# Design review of a minibinder against a Streptomyces Barstar family protein

Target, a Barstar family protein from Streptomyces: MRDSDGVFTQFYEALRLPDYFGWNWPALRDCLRDLHWIDAKHFLLTIDDADAVLSESPEEREILFRALNDAAKHWAAQPDLPGQEKASFHAVLLCPPDVEEELRRELRA

Starting binder: MKKPKQIELDLKELKEMLKNEKKLKEVFKDIDEENFKKLDKVLREIAKELEEKGYGDAKVLIIRLKKN

In silico complex, binder last:
Amino acid sequence: MRDSDGVFTQFYEALRLPDYFGWNWPALRDCLRDLHWIDAKHFLLTIDDADAVLSESPEEREILFRALNDAAKHWAAQPDLPGQEKASFHAVLLCPPDVEEELRRELRA
Amino acid sequence: MKKPKQIELDLKELKEMLKNEKKLKEVFKDIDEENFKKLDKVLREIAKELEEKGYGDAKVLIIRLKKN
């Protein structure tokens, strides 16, 4: 996932994004806030090499990480209604230990 | 290019996987030990929340995106 097309392709295949997916960041953000086509209400997304994702495009890297955080906040903010199962979205960013502090610092900025 | 893996579990299956560390490591093979600890902790927190909310039939989709 070194460029945006690679990122969109992995999300497209992993989440079975609909045919109307526009292959851009706003479209991905909207899909992560919807997910109605998947027969599950709880999502755990792991990125194995988060230190390497979009490493040559820091602006797009920031957009991706914000989209993941927005999705998590979006689903957490939904009302907890009696008799209704509340959906959830979690993203786990994994990296080698030697770059973990750099990744944490990036996510705080 | 490698395809991402998808794993769909209900709460019962998730709890069984967490009790059997060997099965959990099989699902997330090639992950280093430190990252495995982080993932294990997150999965246990998800299972605890679902159980506390009474979502016994909940479905969890685990999606693993890889560098290739």

All structures and outcomes here were model predictions, and experiments might show otherwise.

1. Gln6 to Ile, Asn35 to Asp, Leu61 to Ile and Leu65 to Lys, when placed in the starting binder, shifted predicted binding very unfavorably. No reliable complex emerged. Binder Leu65 had rested against target Met1, Gln10, Phe11 and Leu45, largely nonpolar surroundings that would probably resist a charge, though any of the substitutions could have contributed. The starting binder remained the incumbent.

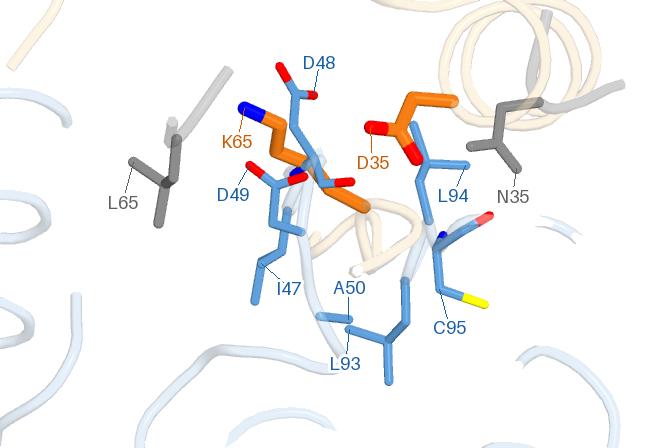
Leu65 to Lys and Asn35 to Asp, overlaid on the incumbent's pose near target Asp48 and Leu94, with old side chains gray, new ones orange and target residues blue. Here and below, any dashes link polar atoms that lie close in one sampled model; a bond that most other predictions lack is treated as absent in the text.

2. Change: Pro4 to His, Gln6 to Pro, Lys59 to Asn and Leu61 to Trp. Predicted hold on the target: far looser than the incumbent's. The candidate's placement was uncertain. Asparagine could not reproduce binder Lys59's salt bridge to target Asp39, and tryptophan may have been too bulky beside target Ile38 and Phe43.

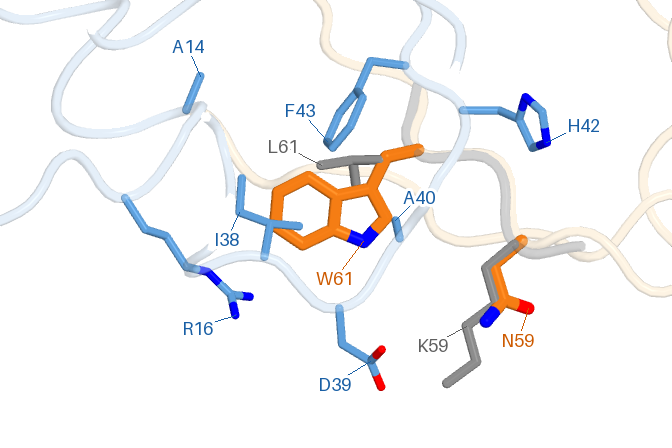
Leu61 to Trp and Lys59 to Asn, with target Ile38, Asp39 and Phe43.

3. Introducing Ile63 to Asp and Leu65 to Ile into the incumbent sharply lowered predicted binding. The backbone hydrogen bonds pairing the binder's second strand with the target survived at both positions, and Ile65 kept leucine's partners. Binder Asp63, however, lost the packing against target Leu15 and Leu45 and met Ala14 instead, suggesting that a carboxylate suited this hydrophobic site poorly.

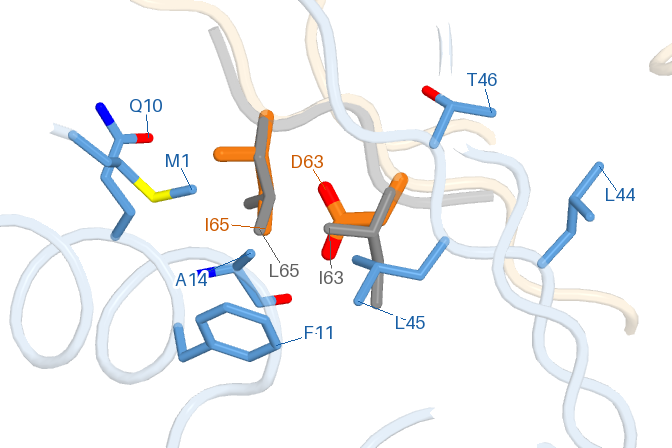
Ile63 to Asp and Leu65 to Ile, with target Phe11, Ala14 and Leu45.

4. Modeling suggested that Leu61 to Phe, Ile62 to Val, Ile63 to Trp and Leu65 to Gly greatly loosened binding versus the incumbent. No dependable arrangement was found. The larger rings may have crowded the paired strands, while glycine removed the side chain that had met target Phe11 and Leu45.

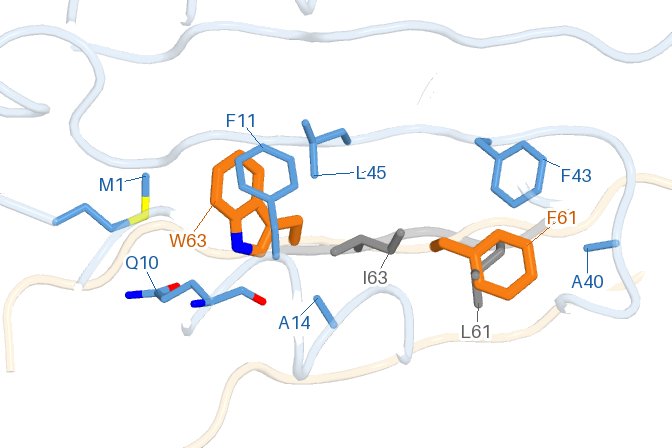
Ile63 to Trp and Leu61 to Phe, overlaid on the incumbent's pose near target Phe43 and Leu45.

5. Leu39 to Tyr and Lys59 to Arg, when placed in the incumbent, shifted predicted binding very unfavorably. The binder's position was left unresolved. Binder Leu39, in the third helix, had only grazed target Leu44 and Thr46, but there may have been no room for tyrosine. Arginine kept the charge that had paired with target Asp39, though perhaps not a suitable shape.

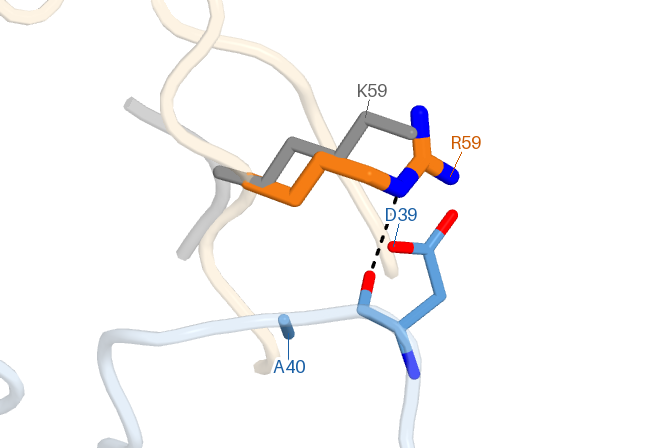
Lys59 to Arg, with target Asp39 and Ala40.

6. Change: Glu34 to Lys and Val42 to Ile. Predicted hold on the target: tighter. On the third helix, binder Glu34 had leaned on target Pro97, whereas Lys34, with the opposite charge, formed a salt bridge to target Glu100. The larger Ile42 stayed against target Val92, and binder Leu65 added contact with target Ile47. Both substitutions entered the new incumbent, their separate contributions unknown.

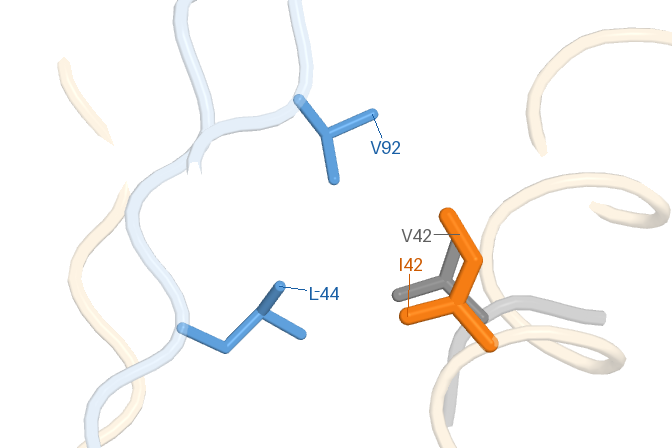
Val42 to Ile, with target Leu44 and Val92.

7. Introducing Asn35 to Asp, Leu61 to Ile, Leu65 to Lys and Lys66 to Asn lowered predicted binding far below the incumbent's. Without a trustworthy complex, causes could only be inferred. Lysine again replaced a leucine seated among hydrophobic groups, and aspartate lacked the amide of binder Asn35, which had hydrogen-bonded to the backbone of target Cys95.

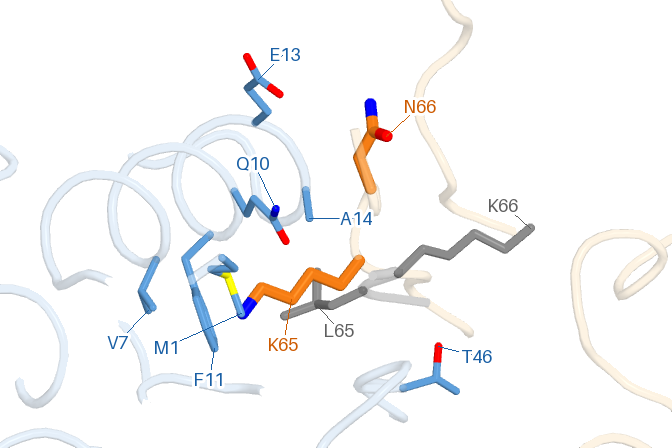
Leu65 to Lys and Lys66 to Asn, with target Met1, Gln10 and Phe11.

8. The modeled complex suggested that Pro4 to Tyr and Tyr55 to His loosened binding versus the incumbent. Binder Tyr4 gained a hydrogen bond to the target's Glu13 backbone but lost proline's contact with Gln10. Binder His55 engaged target Gln84 and Glu85, giving up packing against His42 and a hydrogen bond to the Lys86 backbone. The new loop contacts apparently did not repay these losses and others along the third helix.

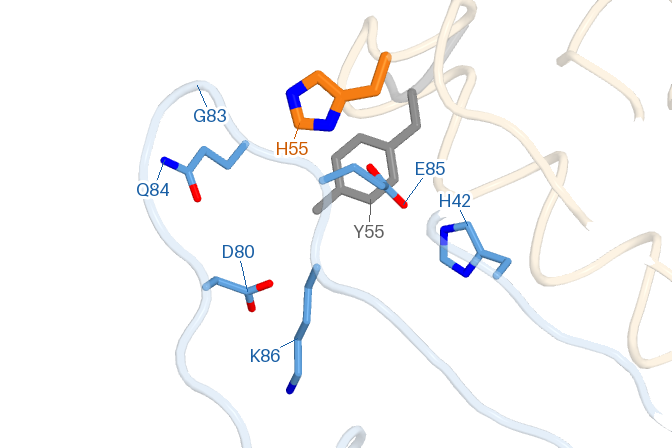
Tyr55 to His, with target His42, Gln84, Glu85 and Lys86.

9. Arg64 to Pro and Leu65 to Lys, when placed in the incumbent, shifted predicted binding very unfavorably. No credible binding mode remained. Binder Arg64 had formed a salt bridge with target Asp48. Proline removed that charge and probably distorted the strand, right beside the position where lysine replaced a hydrophobic side chain.

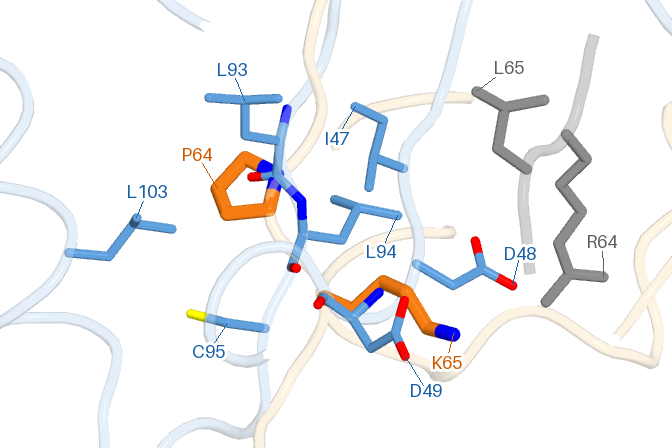
Arg64 to Pro and Leu65 to Lys, overlaid on the incumbent's pose near target Ile47 and Asp48.

10. Change: Leu61 to Ile and Arg64 to Pro. Predicted hold on the target: far looser than the incumbent's. Binder Ile61 kept the backbone hydrogen bonds to target His42 and Leu44, but its differently branched side chain met Ala40 instead of Phe43. Binder Pro64 lost the bridge to target Asp48 and only brushed Thr46. Either loss could have mattered.

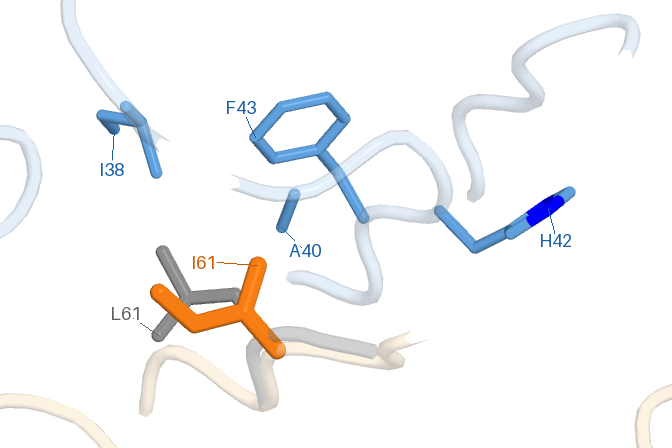
Leu61 to Ile, with target Ala40, His42 and Phe43.

11. Introducing Lys38 to Ala, Lys53 to Arg, Arg64 to Gln and Leu65 to Ala into the incumbent greatly lowered predicted binding. Binder Lys38 had made little contact, and Arg53 preserved the salt bridge to target Asp80. The likelier costs lay on the strand, where Gln64 lost the bridge to target Asp48 and Ala65, although still backbone-paired, no longer reached target Met1, Gln10, Phe11 or Leu45.

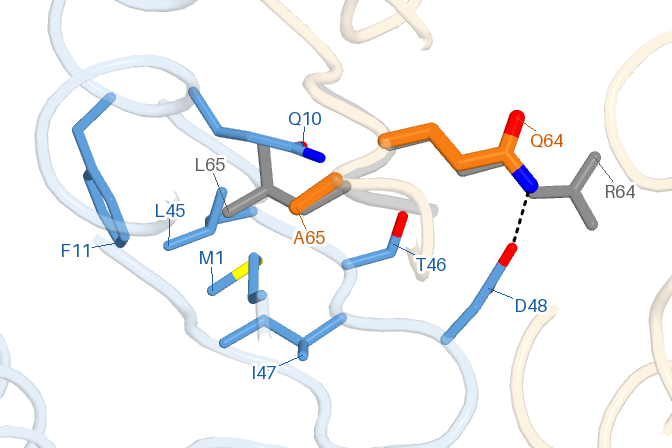
Leu65 to Ala and Arg64 to Gln, with target Phe11, Leu45 and Asp48.

12. The modeled complex suggested that Ile46 to His and Ile62 to Val greatly loosened binding versus the incumbent. Binder Val62 still lay against target Leu44, but the more polar His46 only skimmed target His90, where isoleucine had packed. Binder Lys34 and Leu39 also lost target Glu100 and Val92, respectively, so the helix may have seated less well.

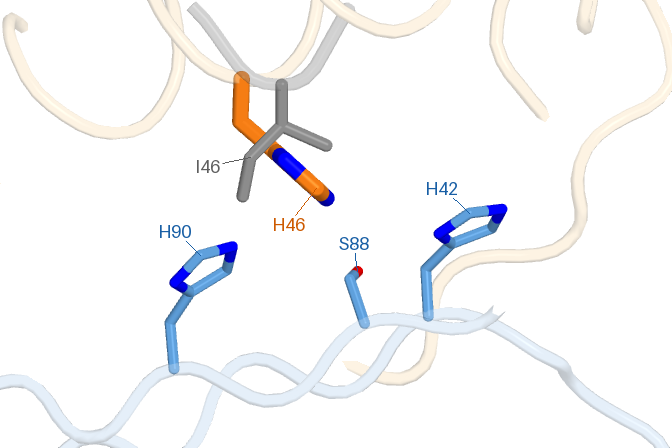
Ile46 to His, with target His42, Ser88 and His90.

13. Asn35 to Leu and Lys53 to Asn, when placed in the incumbent, shifted predicted binding very unfavorably. The candidate could not be positioned reliably. Leucine's side chain could not hydrogen-bond to the target's Cys95 backbone, nor asparagine form a salt bridge with target Asp80, which plausibly loosened both ends of the helix.

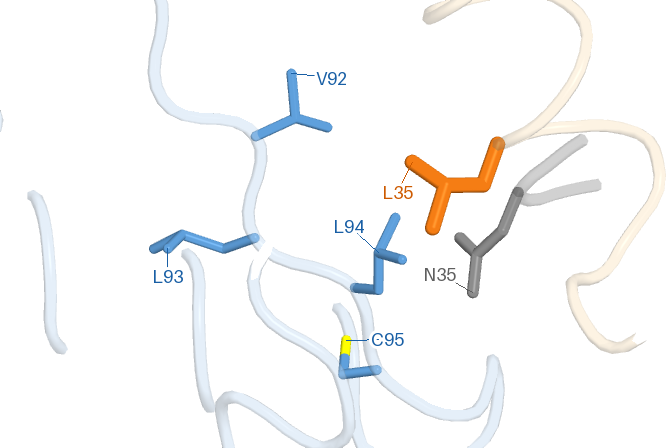
Asn35 to Leu, with target Leu94 and Cys95.

14. Change: Ile42 to Val and Lys59 to Ala. Predicted hold on the target: far looser than the incumbent's. No well-defined complex resulted. Valine merely restored the starting residue, so suspicion fell on the loss of binder Lys59, which had lain along target Asp39 and Ala40 and paired with the aspartate's charge.

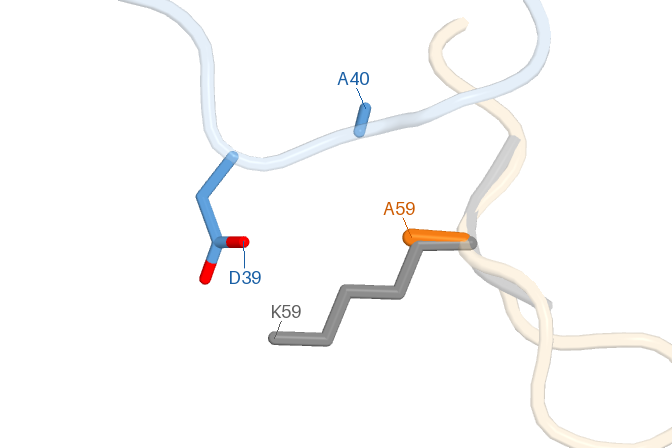
Lys59 to Ala, with target Asp39 and Ala40.

15. Introducing Lys66 to Phe and Lys67 to Pro raised predicted binding, and this candidate became the incumbent. Binder Phe66 kept the backbone hydrogen bond to target Gln10 and added packing against Asp48. Binder Lys67 had rested only on target Asp49, whereas Pro67 also met Asp48, Ala52 and Val53 and made a backbone hydrogen bond with target Met1. Together, the nonpolar rings seemed to settle the binder's tail against the target.

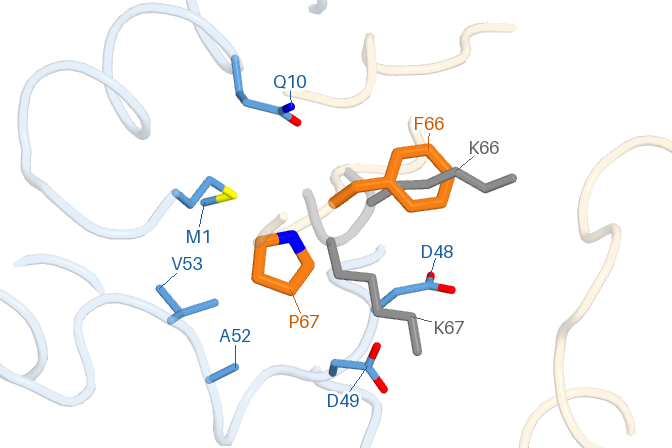
Lys66 to Phe and Lys67 to Pro, with target Asp48, Asp49, Ala52 and Val53.

16. The modeled complex suggested that Gln6 to Ile, Ile31 to Val, Asp32 to Ser and Ala58 to Ser tightened binding versus the incumbent. Binder Ile6 stayed on target Ala14 but lost a hydrogen bond to the Glu13 backbone. Val31 settled against target Leu94, Ser58's hydroxyl bonded to target Glu85, and Ser32 removed a negative charge near target Glu100. The helix gained packing against target His42, Leu44 and His90, while losing its Glu100 bridge, its Cys95 hydrogen bond and binder Ile42's contact with target Val92. All the substitutions were kept, and none could be credited alone.

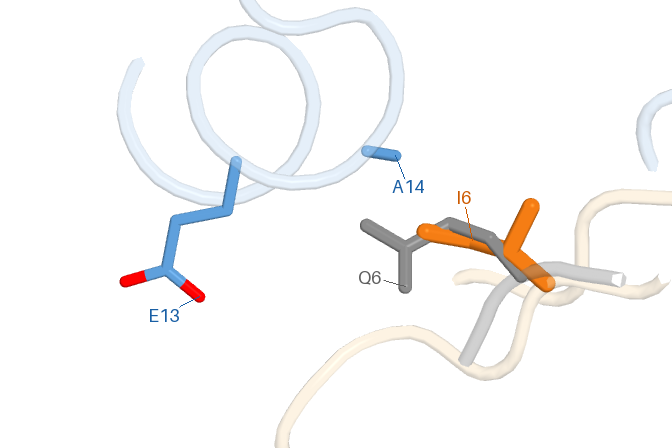
Gln6 to Ile, with target Glu13 and Ala14.

The best design combined candidates 6, 15 and 16 and was predicted to bind far better than the start, with a confidently modeled interface: MKKPKIIELDLKELKEMLKNEKKLKEVFKDVSEKNFKKLDKILREIAKELEEKGYGDSKVLIIRLFPN

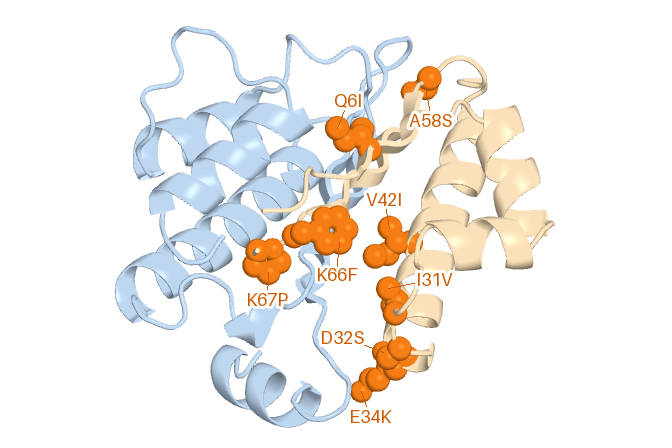
The final complex, with the target pale blue, the binder pale orange and side chains differing from the start as orange spheres.

The predictions favored a binder strand, residues 59 to 65, paired with the target's backbone from Lys41 to Asp48. Because substitutions always came in groups, individual preferences remained inferences. The strand appeared to need well-fitted aliphatic side chains: Leu61 against target Phe43, Ile63 against target Leu15 and Leu45, and Leu65 against target Phe11 and Leu45. Binder Arg64 suited target Asp48, and Lys59 suited target Asp39, although the final complex retained Lys59's packing without its salt bridge.

Beside the strand, the predictions favored nonpolar helix residues at binder positions 39, 42 and 46, covering target His42, Leu44, His90 and Val92, with Asn35, Lys53 and Tyr55 retained. Gains came from the helix, loops, tail and possibly the first strand. The predictions disfavored every candidate that altered the pairing strand, including those with proline at 64, aromatic bulk at 61 or 63, charge at 63 or 65, or a truncated side chain at 59 or 65.